Charge and packing in a minibinder for barley plastocyanin

A site that puts acidic side chains beside nonpolar ones poses a chemical problem. Carboxylates are costly to pull out of water unless they find polar partners, while nonpolar surface is best covered closely. The target here, chloroplastic plastocyanin from Hordeum vulgare, presents such a site, with glutamates, prolines and tyrosines spread over its loops. All structures and binding effects described here are computed rather than measured, and they may be mistaken.

Target sequence: QDVLLGANGGVLVFEPNDFSVKAGETITFKNNAGYPHNVVFDEDAVPSGVDVSKISQEEYLTAPGETFSVTLTVPGTYGFYCEPHAGAGMVGKVTVN

Starting binder sequence: SANSPKGKGLSKAERKRARQLDLFRILRDKVDEYRRLKREGGSAADRARARDLLEIMREFPPDVRAPHEDVIRQQ

Backbone model:
């Protein structure tokens, strides 16, 4: 599952911003436009027992084409956001089956 | 150790503070590049890059932008 960090033209969104994956499937976030970006999972919006510090990319991706990959194993819904752009609505949700 | 260059040993709040400071630095670097392009660049690619930089800089949080509003508000 590929996810753009910023859509073409510099729109501050995850693209897609609502999707599903199977447990163990790799999600790859690609720094596309409007950087810097990061990917922070919301500790209040993840399945019980998930350590958000182990699945988040807290450090900024600053160059085009940089990637962050993560594998989610606990079934449930995971909320995530880009810290500098969350106020602009750059938030997402992944459902792990 | 207090001299660690990475986030090792830092609390969640301290890591967030460090990322906020990084955001200031990243914006300042983009402002410096924009100023350089306006001073020295003249190619179509340079002008396109300068426009892209303005759009990017305008999307930083307001408190991070505040020291640079003289540049960012330029048309």
């Amino acid at each position: 599952q590929d996810v753009l960090l910023g859509a073409n033209g510099g729109v501050l969104v995850f693209e897609p911003n609502d999707f599903s994956v199977k447990a163990g499937e790799t999600i790859t976030f690609k720094n596309n436009a409007g950087y810097p970006h990061n990917v922070v999972f919301d500790e209040d919006a993840v399945p019980s027992g998930v350590d958000v510090s182990k699945i988040s990319q807290e450090e900024y991706l600053t160059a085009p084409g940089e990637t962050f990959s993560v594998t989610l194993t606990v079934p449930g819904t995971y909320g995530f956001y880009c810290e500098p752009h969350a106020g602009a609505g750059m938030v997402g949700k992944v459902t792990v089956n | 150790s207090a001299n660690s260059p990475k986030g090792k040993g830092l609390s969640k709040a301290e890591r967030k503070r460090a990322r906020q400071l990084d955001l200031f630095r990243i914006l300042r670097d983009k402002v410096d590049e924009y100023r350089r392009l306006k001073r020295e660049g003249g190619s179509a690619a340079d002008r396109a890059r300068a426009r892209d930089l303005l759009e990017i800089m305008r999307e930083f949080p307001p408190d991070v932008r505040a020291p640079h509003e003289d540049v960012i508000r330029q048309q």

In the starting model, the binder's first helix makes salt bridges from K12 to target E43, from R15 to target E58, and from R19 to target E58 and E83. Binder R19, D22, L23 and I26 gather around target Y60. Further along the binder, I56, E59, F60 and P61 rest on target Y35, L12, P36 and P84, respectively. Note that each chain has its own E59. We compare every candidate with the baseline, the best design so far, and carry substitutions forward only when they improve on it.

Here D22->E + P62->E keeps predicted binding steady. Binder D22, in the first helix, lies against target Y60 and near the like charge of target E59. Glutamate escapes that close approach but only grazes the ring, and binder I26 loses contact with target Y60 and T62, so relief and loss may cancel. Binder position 62, in the third helix, has no lasting contact either way.

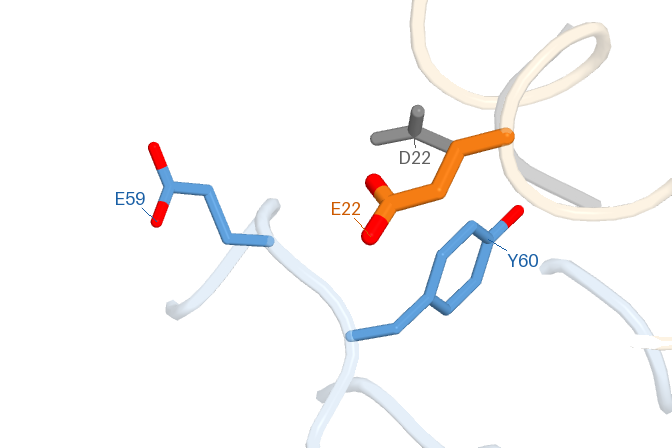
Binder D22->E near target E59 and Y60, with the old side chain gray, the new one orange and target residues blue. Each close-up shows one of several predicted models, with close polar atoms joined by dashes; the text goes by what most predictions agree on, which may be fewer bonds.

If we introduce E59->M in the binder, what we expect to see is steady binding. This second-helix position trades contact with target L12 for packing against target G34 and a backbone hydrogen bond to target H85. Binder K6 gains a salt bridge to target E59, while binder I26 leaves target Y60. The contacts change without a net benefit, and we keep the starting design.

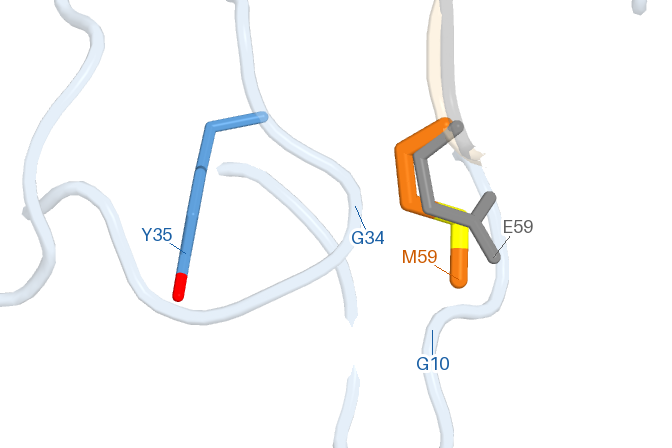
Binder E59->M with target G10, G34 and Y35, the old binder laid onto the new pose.

The I26->M variant is predicted to bind the target about as well as the baseline. Both side chains reach from the first helix to target P36, Y60 and T62, suggesting that this patch accepts either a branched or a flexible nonpolar group. Binder D22 no longer sits close to target E59, but no advantage follows.

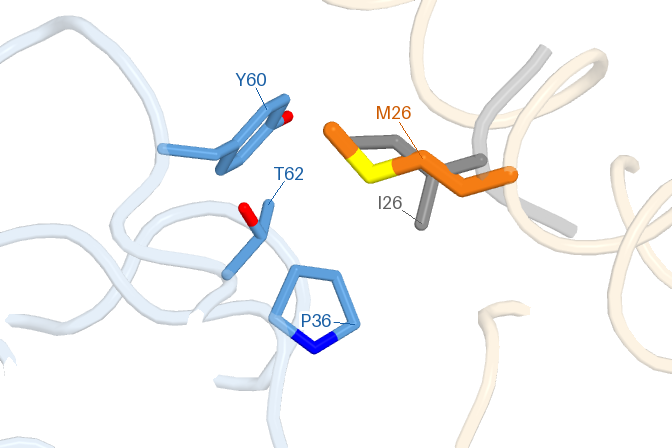
Binder I26->M with target P36, Y60 and T62.

Here K6->R raises predicted binding slightly. The position lies in the binder's N-terminal loop, and the substitution keeps its positive charge. Neither lysine nor arginine holds a lasting contact with the target, so the contacts do not explain the gain. R6 enters the baseline.

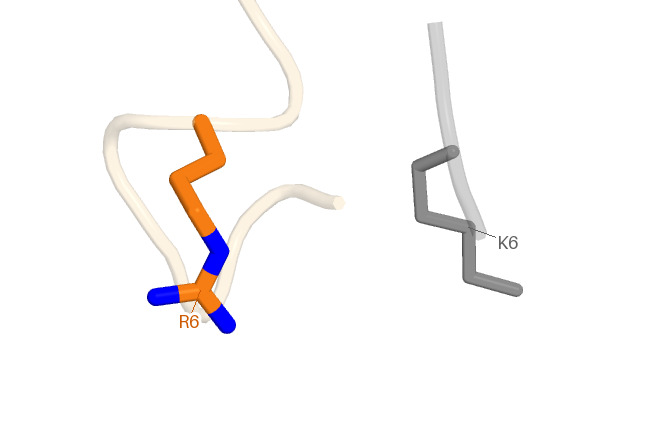
Binder K6->R, the old binder laid onto the new pose, with no target residue near enough to draw.

If we introduce R19->K + P61->I, what we expect to see is far looser binding. Binder R19 lies against target E58 and Y60 and pairs with target E58 and E83, while the binder's loop residue P61 covers target P84. The variant cannot be placed reliably on the target. Lysine may fail to span the carboxylates as arginine's broad guanidinium group does, or the loop may need proline's rigidity, but we cannot separate these effects.

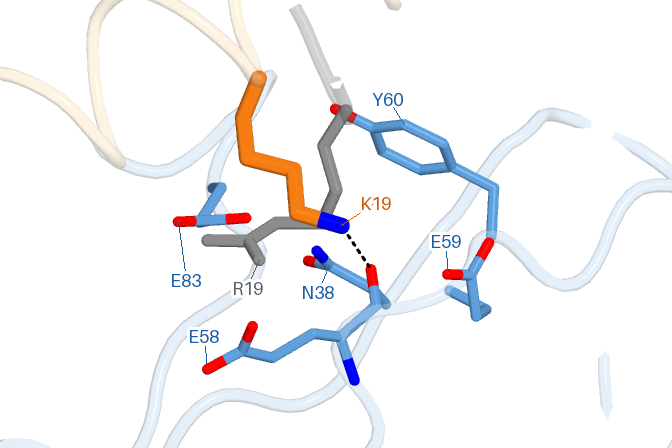
Binder R19->K with target N38, E58, E59, Y60 and E83.

The G7->Y + E59->M variant is predicted to bind far more tightly than the baseline. Where glycine has no lasting contact, the binder's loop now lays Y7 across target E58 and E59. Binder M59 again exchanges target L12 for G34 and H85. The binder shifts, gaining backbone hydrogen bonds from R6 to target E59 and from R19 to target Y60, while its L23 leaves target P84.

Since M59 alone makes little difference on the starting design, we infer that the tyrosine matters, perhaps in cooperation with it. A glutamate has methylene groups as well as a charge, and an aromatic ring can cover them. Both substitutions join the baseline.

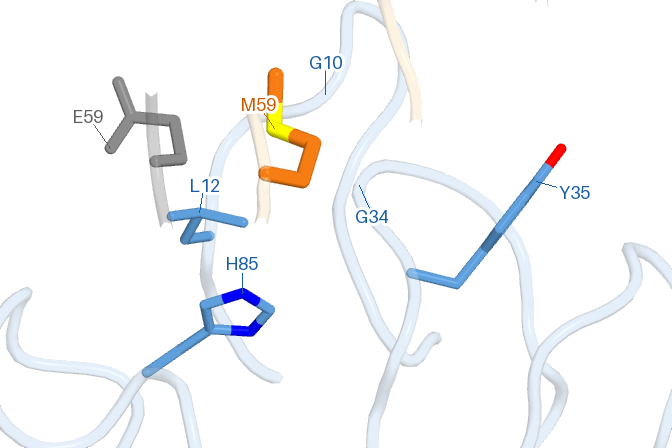
Binder E59->M with target G10, L12, G34, Y35 and H85.

Here D52->E + I56->Q leaves modelled binding about the same. Both positions are in the binder's second helix, where residue 52 has no persistent contact before or after. Binder I56 rests on target Y35, which the more polar glutamine only brushes. Binder R6 swaps its backbone hydrogen bond to target E59 for a salt bridge, one of several rearrangements that may balance out.

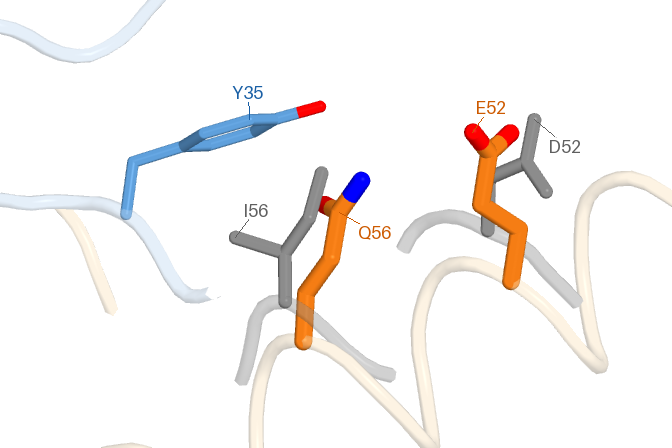
Binder D52->E + I56->Q with target Y35.

If we introduce R6->H + L23->V, the prediction is much looser binding. In the baseline, binder R6 touches and hydrogen bonds to target E59, and binder L23 covers target P36 and Y60. No dependable arrangement emerges for the variant. Histidine is mostly uncharged and valine has less reach than leucine, so either change, or both, could be responsible.

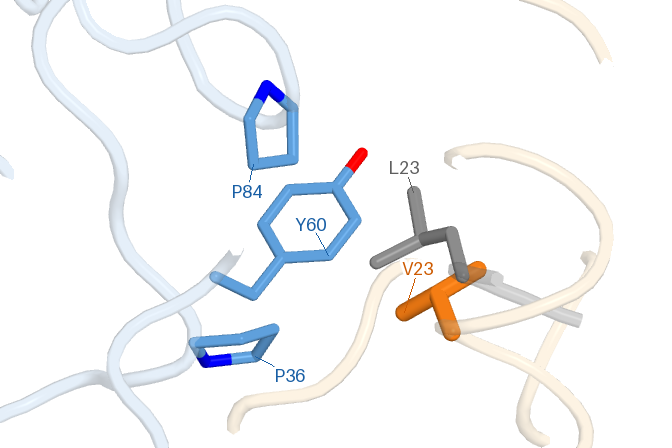
Binder L23->V with target P36, Y60 and P84.

The P5->E + R6->K variant is expected to bind less tightly than the baseline. In the binder's loop, E5 loses proline's faint contact with target E59, while K6 still touches that glutamate but lacks the backbone hydrogen bond. Binder R19 and D22 also stop packing against target Y60. Adding an acid near an acidic surface may hurt, as may giving up arginine, and new hydrogen bonds from binder N3 apparently do not compensate.

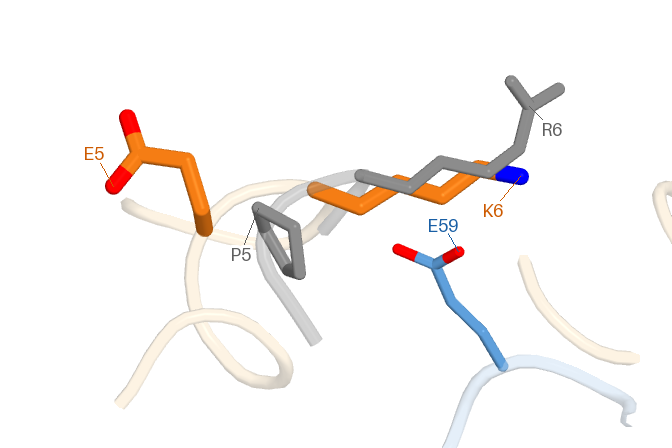
Binder P5->E + R6->K with target E59.

Here N3->Q + P5->K keeps computed binding steady. Binder Q3 preserves asparagine's hydrogen bond to the backbone of target K54, as a similar amide plausibly would. Binder K5 loses the light touch on target E59 and finds no regular partner. Binder R6 also loses its backbone hydrogen bond, so that loss alone is unlikely to explain the previous candidate.

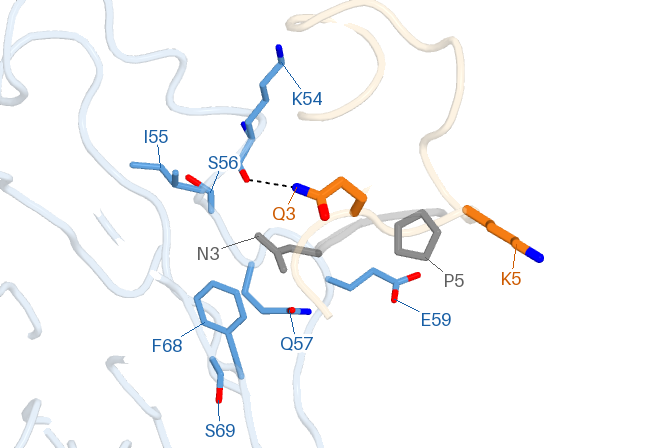
Binder N3->Q + P5->K with target K54, S56, Q57, E59 and F68 among the residues drawn.

If we introduce R15->L + F60->L, what we expect to see is far looser binding. In the first helix, binder L15 still touches target E58 but cannot form arginine's salt bridge. Binder L60, in a loop, stays on target P36 with a smaller side chain. Binder R19 also lets go of target Y60, and binder L23 of target P36. The missing charge and the missing ring are both plausible causes.

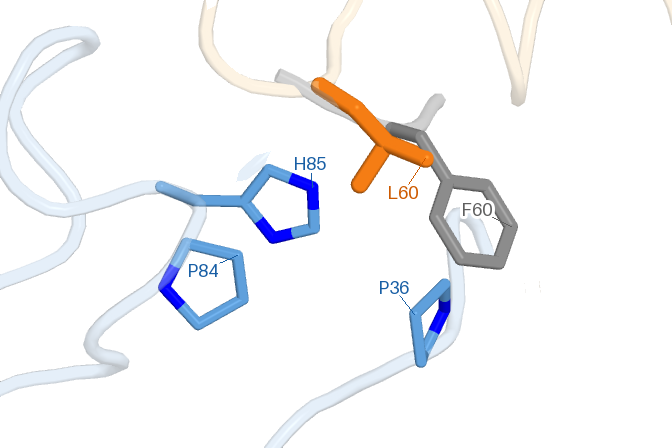
Binder F60->L with target P36, P84 and H85.

The I56->Q variant should, by prediction, bind about as well as the baseline. This time binder Q56 lies against target Y35 as isoleucine does, suggesting that the contact tolerates a polar side chain. Binder S1 picks up hydrogen bonds to target K54, which may offset those lost by binder R6 and R19. We keep isoleucine.

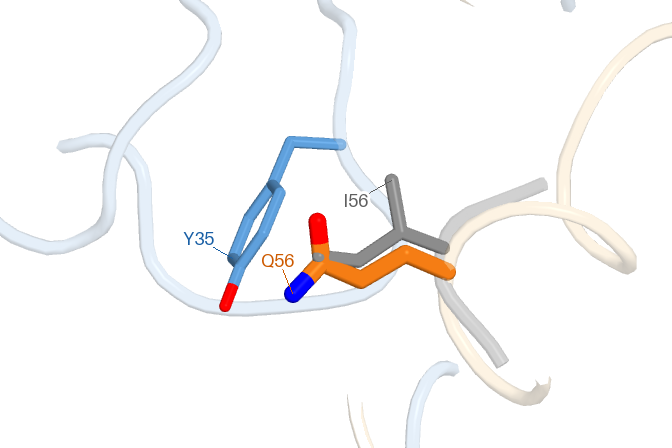
Binder I56->Q with target Y35.

Here K16->R leaves predicted binding essentially unchanged. Binder K16, in the first helix, only skims target E83, and arginine makes no lasting contact at all. With the charge preserved and so little interaction at stake, there seems little to gain or lose.

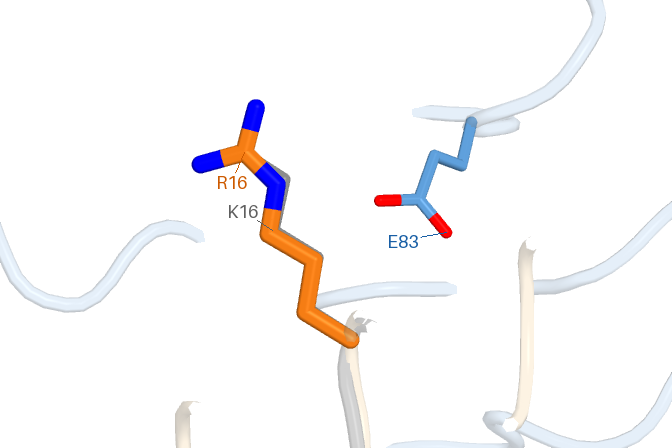
Binder K16->R with target E83.

If we introduce S4->K + Y7->G, modelled binding becomes far looser. Binder S4 loses its contact with target E59, and removing the binder's Y7 ring ends its packing against target E58 and E59. The binder shifts, its R6 leaves target E59, and its D22 again approaches that like charge. This supports the idea that Y7 anchors the loop, although S4->K may share the blame.

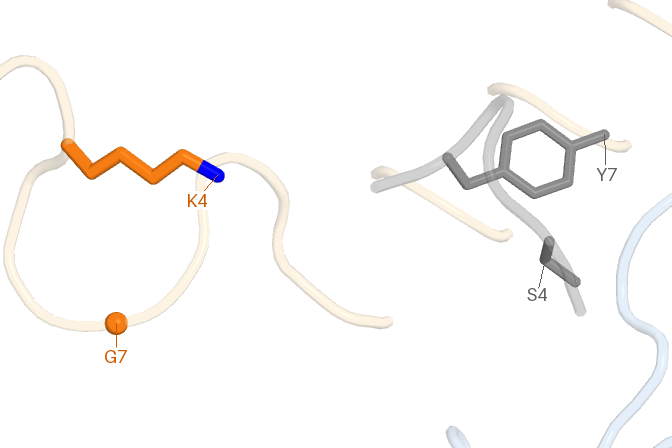
Binder S4->K + Y7->G, the old binder laid onto the new pose, with no target residue near enough to draw.

The D52->E + E55->F variant is predicted to bind more tightly than the baseline. Neither original second-helix residue has a lasting contact. Binder E52 still has none, and binder F55 just brushes target G9 and G10. Because D52->E also appears in a neutral candidate, phenylalanine is the likelier contributor, perhaps by removing a negative charge or adding nonpolar surface. It is not tested alone, however, and so faint a contact explains little. Both substitutions enter the baseline.

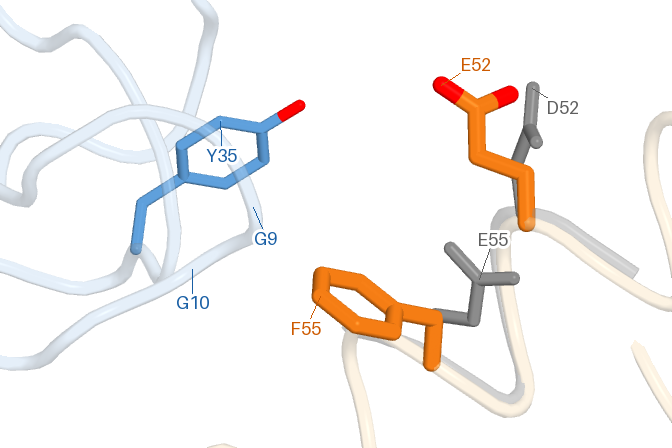
Binder D52->E + E55->F with target G9, G10 and Y35.

Here S1->G + Q74->E keeps predicted binding steady. At the binder's N-terminus, glancing contacts with target K54 and S56 give way to a backbone hydrogen bond to target E58. Binder position 74, in the fourth helix, has no regular partner in either form. A hydrogen bond from a flexible chain end may simply be worth little, and neither substitution is kept.

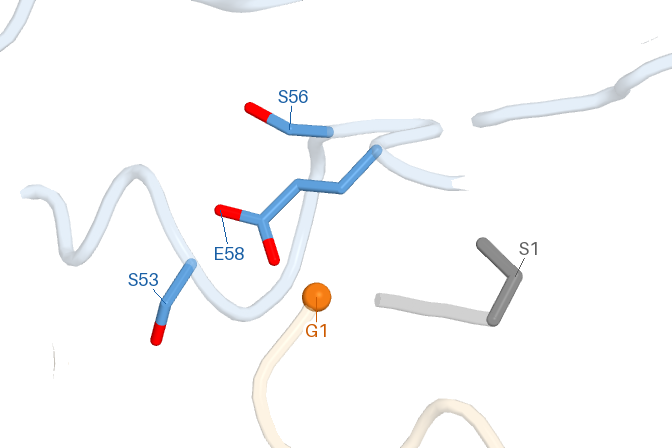
Binder S1->G with target S53, S56 and E58, the old binder laid onto the new pose.

The best design in the series carries K6->R + G7->Y + D52->E + E55->F + E59->M. It is predicted to bind far more tightly than the start, and its interface is modelled with confidence.

Final binder sequence: SANSPRYKGLSKAERKRARQLDLFRILRDKVDEYRRLKREGGSAADRARARELLFIMRMFPPDVRAPHEDVIRQQ

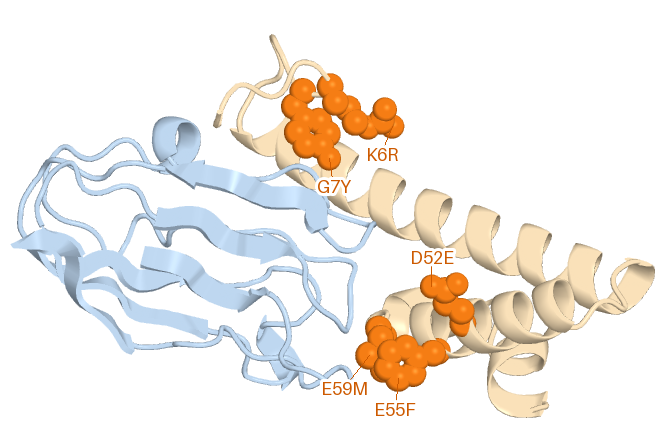
The whole final complex, with the target pale blue, the binder pale orange and side chains that differ from the start as orange spheres.

The predictions favor a binder that meets the target's acids with both charge and packing. That means basic residues at binder positions 12, 15 and 19 facing target E43, E58 and E83, and a loop with R6 and Y7 lying against target E59. They also favor nonpolar cover, with binder L23, I26, F60 and P61 over target P36, Y60, T62 and P84. Binder M59 near target G34 and H85, and binder F55 near target G9 and G10, belong to favorable pairs of substitutions, though their separate contributions are uncertain.

Binder position 26 tolerates methionine and position 56 glutamine, and the changes tried at the chain ends matter little. The predictions argue against stripping the ring from binder position 7, replacing the arginines at 6, 15 and 19, placing an acid at 5, shrinking L23 or F60, or changing S4 or P61. These warnings come from paired substitutions, so each marks a risk whose individual size is unknown.